# Fitting a minibinder to a DUF1840 protein

This site poses a mixed chemical problem. Leucine, valine, methionine and proline side chains lie among charged residues and the polar backbone of a strand. A binder has to cover the greasy parts without leaving polar groups buried and unpaired.

The target is a DUF1840 domain-containing protein from Burkholderiaceae: MLVKFHSNATPDVVMLRDLAGYLLGIIGKRIGSRGVILHDEVGTAIDRLETVLKEDERIAYEHGAVYHPLSRTAEPSGMGLQSRALPFLDMLREARRKDADIIWSA

The starting design is a helical minibinder of 88 residues: SKFAFLSRLSISQYREIHRALKKMAKSASGEDREFYEALAQSIKQAEAKPPEEREAYVLYLLEDPEFYALFQKALRDNGLGSLLPGNQ

Predicted structure:
Amino acid sequence: MLVKFHSNATPDVVMLRDLAGYLLGIIGKRIGSRGVILHDEVGTAIDRLETVLKEDERIAYEHGAVYHPLSRTAEPSGMGLQSRALPFLDMLREARRKDADIIWSA
Amino acid sequence: SKFAFLSRLSISQYREIHRALKKMAKSASGEDREFYEALAQSIKQAEAKPPEEREAYVLYLLEDPEFYALFQKALRDNGLGSLLPGNQ
């Protein structure tokens, strides 16, 4: 099931519901059927996401392998959370730069 | 990674893939149409990125095997099967 994120600052970002729910949870939101990240919340959202991404990288380093919650493999490899979050993080950064809201619908 | 080939494709190849995905979306319905439209959007965004970032803009959709199968079908049905890695 796909979730669409829209902002006047960027092209839409579409992702699978599981990834969307995880990223929204990091920034203190619940996925629901729709929602909003207000322009004045965007900076805090970026800070929360970057903190989690940094911690995820630290954990992977300490274990000598990469196992991500949303990985489709159980093996130590593949896409890290940082790479999978990149389109969403870029959207947040553009929205902050342009002082725009982000809305989503599932 | 098996998706690294996306970083090595030329801009004209990205444009061919975009056209193929749009064509598939026109003939598809339901969730398949939504997927092809979403992937076409992501390919267009990836086109504007440095080669090393393009993979991320596409892979987050293709990590689902069902969506990857639809991507492969789009390429094969539109004469782009040779762009796929390995045995295609």

All structures and binding outcomes here are computed, with nothing measured at the bench. Each mutant is made from, and compared with, the working design, meaning the best binder so far.

## Mutant 1

Q to L at position 41 gives much higher predicted affinity. On binder helix 3, the glutamine only grazes target P11 and D12, whereas leucine rests against D12. Elsewhere, binder Q45 gains a hydrogen bond to the backbone of target D12, and binder F35 and Y57 gain packing with target L2 and D90, respectively. Leucine may help the whole interface settle. This becomes the working design.

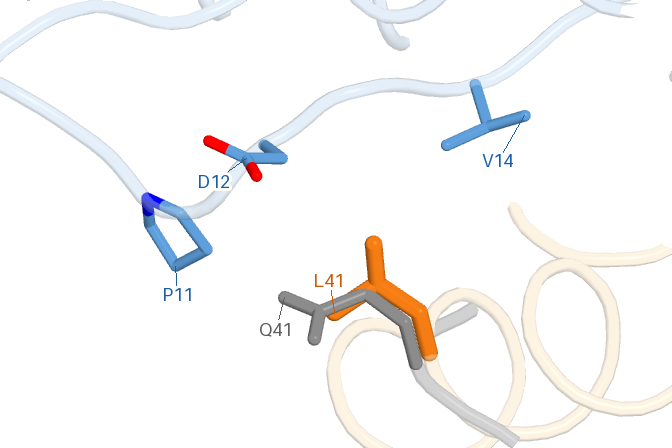
Q to L at position 41, with the old side chain gray, the new one orange, and target P11, D12 and V14 blue. Only one of the repeated predictions is pictured each time, with dashes for its possible hydrogen bonds; the text goes by what most predictions agree on, which may be fewer bonds.

## Mutant 2

With Y to N at position 60, predicted affinity decreases. This helix 4 tyrosine hydrogen-bonds to the backbone of target V14 and lies against V14, M15, R84 and P87. Asparagine instead reaches target L19 and bonds to the R84 backbone, which probably cannot make up for the missing ring.

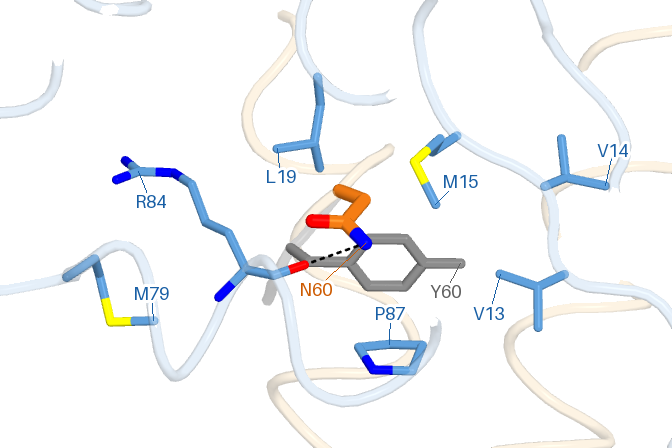
Y to N at position 60, among target V14, M15, L19, R84 and P87.

## Mutant 3

K to Y at position 49 plus Y to M at position 60 is predicted to destabilize the complex severely. The edits remove a binder loop's salt bridge to target D90 and the tyrosine that bonds to target V14. No reliable binding pose emerges, and the two losses cannot be separated.

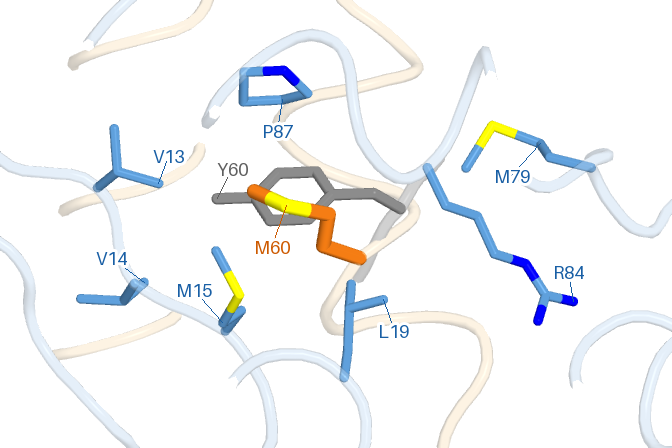
Y to M at position 60, with target V14, M15, R84 and P87.

## Mutant 4

For Y to I at position 57, the predicted effect is strongly negative. From helix 4, the tyrosine covers target L86, P87 and D90 and hydrogen-bonds to D90. Isoleucine has neither the reach nor the hydroxyl, which may be why the binder's placement becomes uncertain.

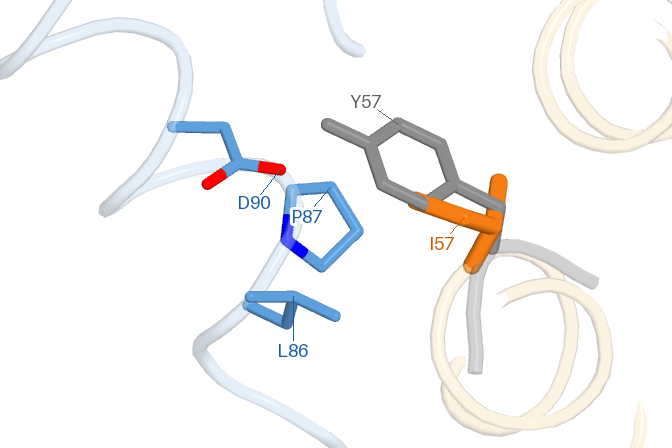
Y to I at position 57, overlaid on the earlier pose beside target L86, P87 and D90.

## Mutant 5

E to F at position 31 lowers predicted affinity sharply. The helix 3 glutamate only brushes target M1, and the mutant has no dependable pose. So faint a contact does not explain the loss.

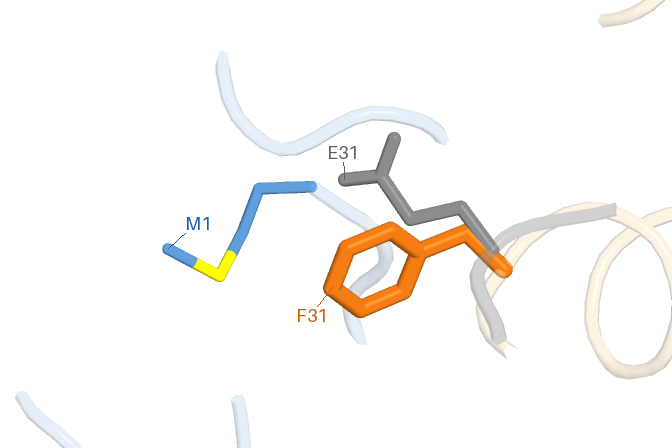
E to F at position 31, superimposed on the earlier pose near target M1.

## Mutant 6

After D to P at position 64, predicted binding is greatly reduced. Either loop residue touches target L16, but binder F35 and F67 both lose target L2, even as binder Y60 picks up target L19. Proline's restricted backbone may reshape the loop and shift its surroundings.

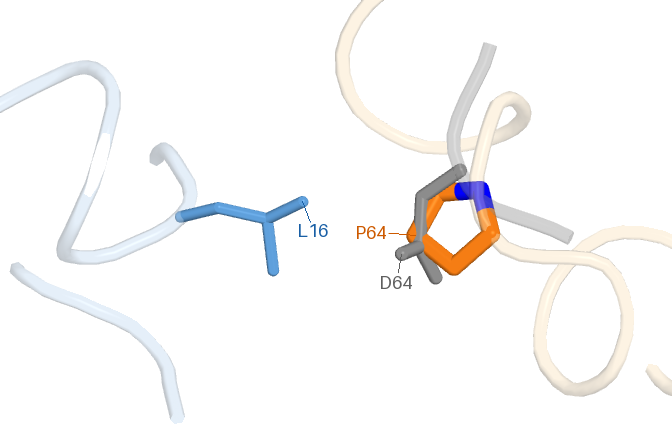
D to P at position 64, next to target L16.

## Mutant 7

Combining Q to M at position 45 with D to I at position 64 gives lower predicted affinity. Methionine loses the hydrogen bond to the target D12 backbone and only skims that area, while binder L41 also slips off D12. Isoleucine still meets target L16. The lost bond is a plausible cause, though neither edit is tested alone.

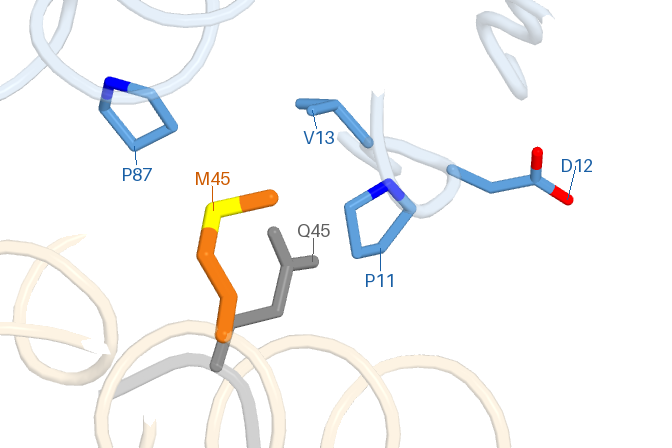
Q to M at position 45, with target P11, D12, V13 and P87.

## Mutant 8

E to R at position 34 and A to Q at position 56 have a large negative predicted effect. Beforehand, the glutamate hardly reaches target L2 and the alanine sits against target L86. Glutamine might crowd that spot, but without a trustworthy pose the charge reversal is equally suspect.

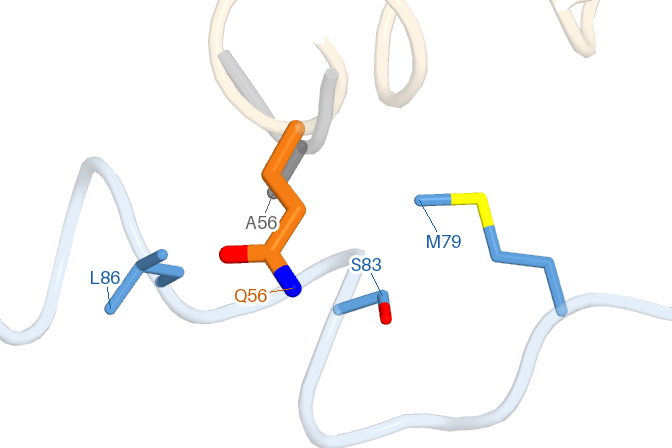
A to Q at position 56, beside target M79, S83 and L86.

## Mutant 9

With E to D at position 34 and E to L at position 63, predicted binding is essentially unchanged. Either acid just grazes target L2. On helix 4, leucine gives up contact with target M79 and the salt bridge to target R84, yet still leans on R84, suggesting that the charge pair is dispensable. Neither edit is kept.

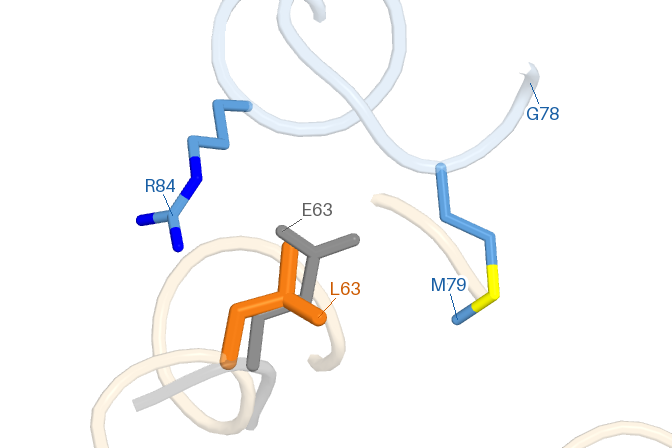
E to L at position 63, with target G78, M79 and R84.

## Mutant 10

Pairing F to I at position 35 with Y to G at position 57 decreases predicted affinity steeply. The rings that cover target L2 and the L86, P87 and D90 patch both disappear, and no clear pose remains. Glycine may also weaken helix 4.

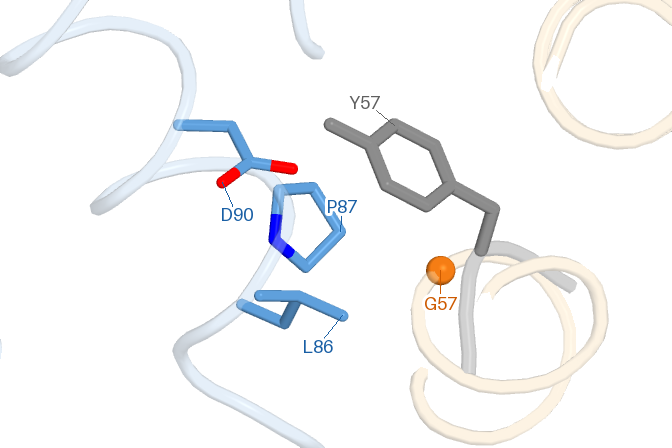
Y to G at position 57, laid over the earlier pose with target L86, P87 and D90.

## Mutant 11

Q to Y at position 45 is predicted to destabilize the complex greatly. Contact with target P11 survives, but the hydrogen bond moves from the backbone of target D12 to that of P11. The particular partner may matter, or the ring may be too bulky here.

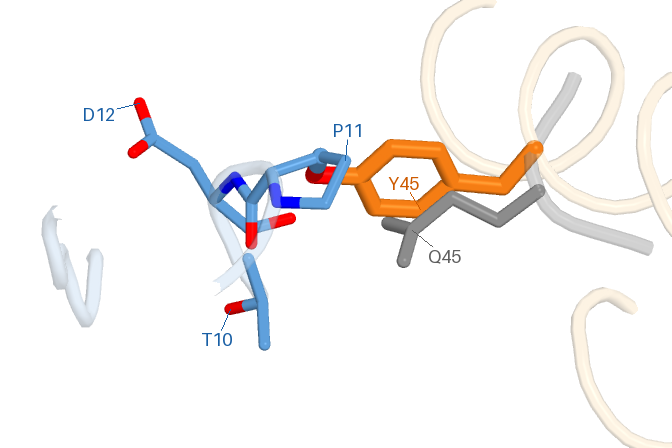
Y replacing Q at position 45, near target T10, P11 and D12.

## Mutant 12

Y to N at position 60 together with D to S at position 64 reduces predicted binding. Asparagine again trades the tyrosine's contacts for target L19 and the R84 backbone. Serine scarcely reaches target L16, and binder Y57 loses its packing against target D90. Given mutant 2, the asparagine could account for much of the decline.

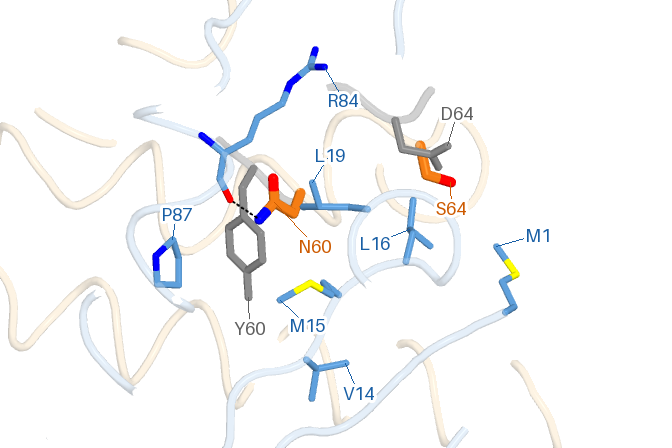
Y to N at position 60 and D to S at position 64, with target V14, M15, L16, L19 and R84.

## Mutant 13

For A to V at position 74, predicted affinity is lower. Neither residue makes a lasting target contact from helix 5, so the interface offers no explanation. Valine's poorer fit in helices is one possibility.

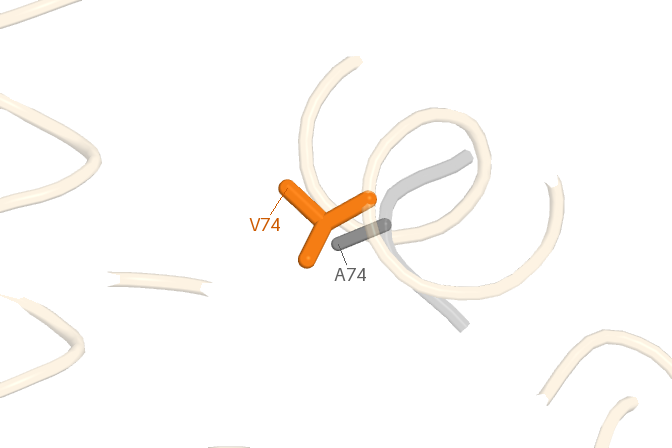
A to V at position 74, with no target residue near enough to draw.

## Mutant 14

Y to A at position 60 leaves predicted binding far weaker. The hydrogen bond to target V14 and the ring's broad packing give way to glancing contact with target L16 and L19. Unlike asparagine, alanine offers no substitute hydrogen bond, which may explain its heavier cost.

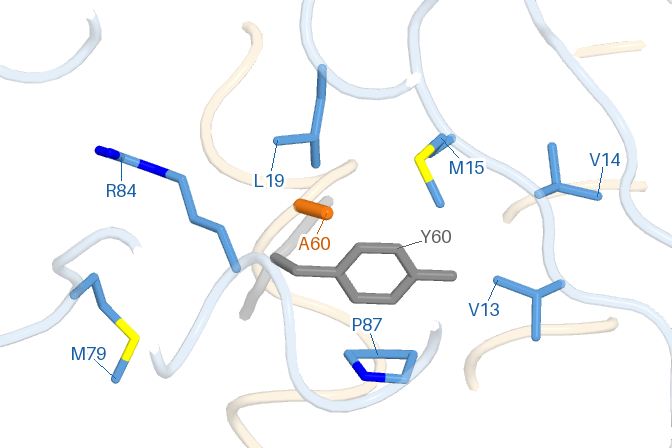
Y to A at position 60, among target V14, M15, L19, R84 and P87.

## Mutant 15

E to I at position 53 has a negative predicted effect. The edit removes a helix 4 acid from the vicinity of target D90 and adds packing with target L86. Both changes look favorable on paper, so the contacts do not account for the result.

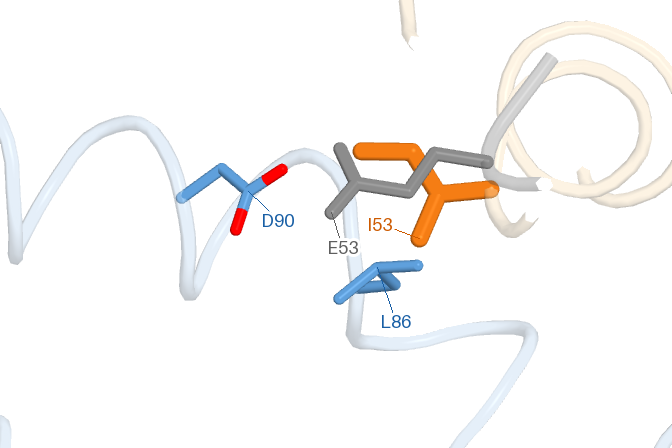
E to I at position 53, beside target L86 and D90.

## Mutant 16

With F to W at position 35 and A to S at position 56, predicted affinity increases. Tryptophan keeps target L2 and extends to L16, while serine keeps target L86 and adds S83. Binder E34 also closes onto target L2. Wider coverage probably helps, though neither edit can be credited alone. Both join the working design.

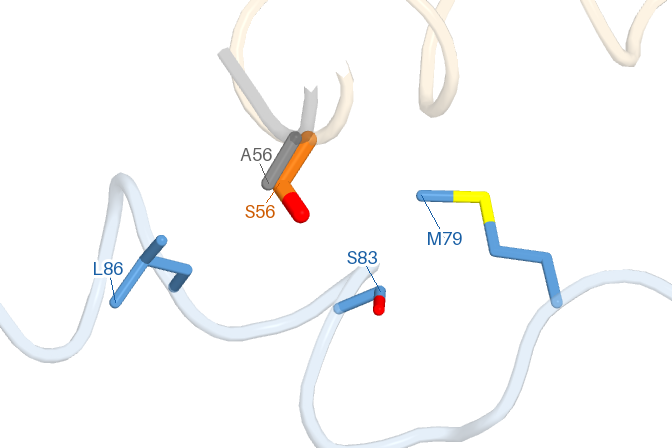
A to S at position 56, with target M79, S83 and L86.

## Mutant 17

A to M at position 38 plus L to W at position 61 gives much lower predicted affinity. The alanine sits directly against target V14, and the leucine lightly touches target V14 and M15. Larger side chains may overfill this space, but the mutant's pose is too uncertain to confirm that.

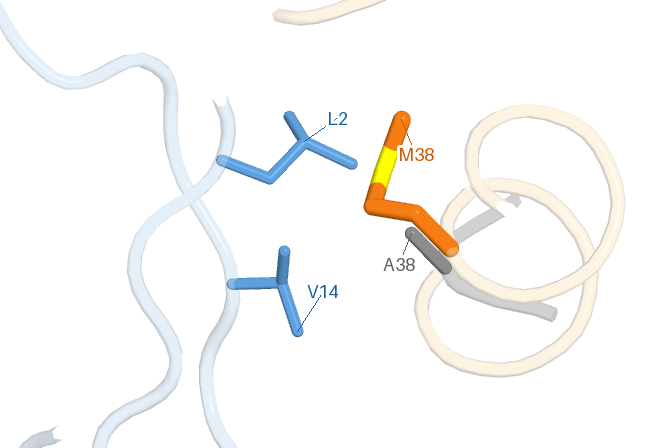
A to M at position 38, near target L2 and V14.

## Mutant 18

Q to N at position 45 with L to G at position 59 is predicted to stabilize the complex. The shorter amide keeps the bond to the target D12 backbone while releasing P11, and glycine on helix 4 nearly loses contact with target M79. Less packing does not readily explain a gain, and neither edit is isolated. Both are carried forward.

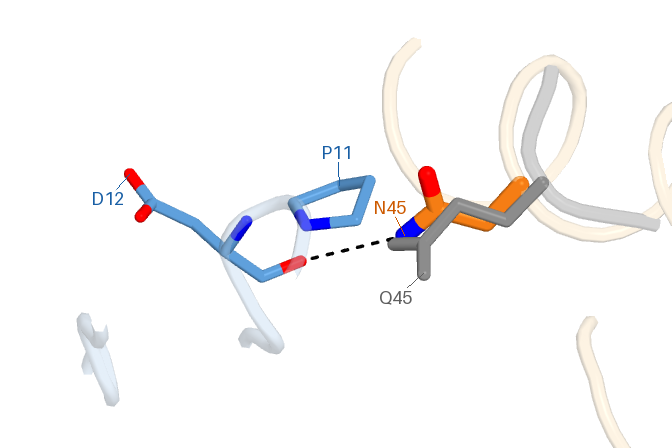
Q to N at position 45, beside target P11 and D12.

## Mutant 19

After F to I at position 3 and D to L at position 64, predicted binding is strongly reduced. These loop positions still touch target M79 and L16, respectively, but binder W35 loses L16. The new leucine may displace the tryptophan, although position 3 could also contribute.

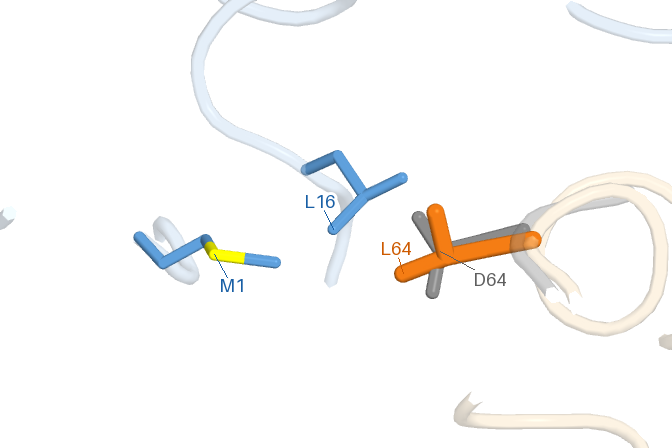
D to L at position 64, with target M1 and L16.

## The best design and what the predictions favor

Mutant 18 is best overall, with a confidently modelled interface and much higher predicted affinity than the start. It carries W35, L41, N45, S56 and G59.

Its sequence is: SKFAFLSRLSISQYREIHRALKKMAKSASGEDREWYEALALSIKNAEAKPPEERESYVGYLLEDPEFYALFQKALRDNGLGSLLPGNQ

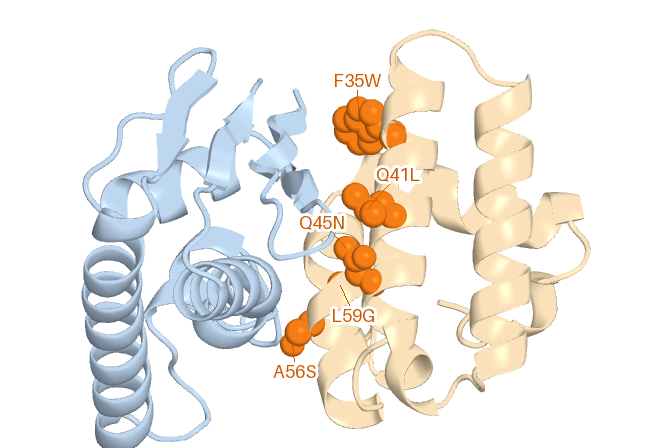
The whole final complex, with the target pale blue, the binder pale orange, and side chains that differ from the start as orange spheres.

The predictions favor tyrosines at binder positions 57 and 60, where each combines broad packing with a hydrogen bond, to target D90 and the target V14 backbone respectively. Near target D12, they favor leucine at 41 and an amide at 45 that bonds to the backbone. Aromatic binder residues W35 and F67 cover target L2 and L16, and binder K49 pairs with target D90. On the evidence of paired edits only, small side chains suit 38 and 56, while 63 needs no charge.

The edits to avoid are replacing either tyrosine, putting methionine or tyrosine at 45, and enlarging 38 and 61 together. Binder D64 also seems worth keeping, since every mutant that changes it has lower predicted affinity, though only proline is tested alone. Finally, extra hydrophobicity is no general remedy: the greasier residues tried at 31, 53 and 74 all reduce predicted binding.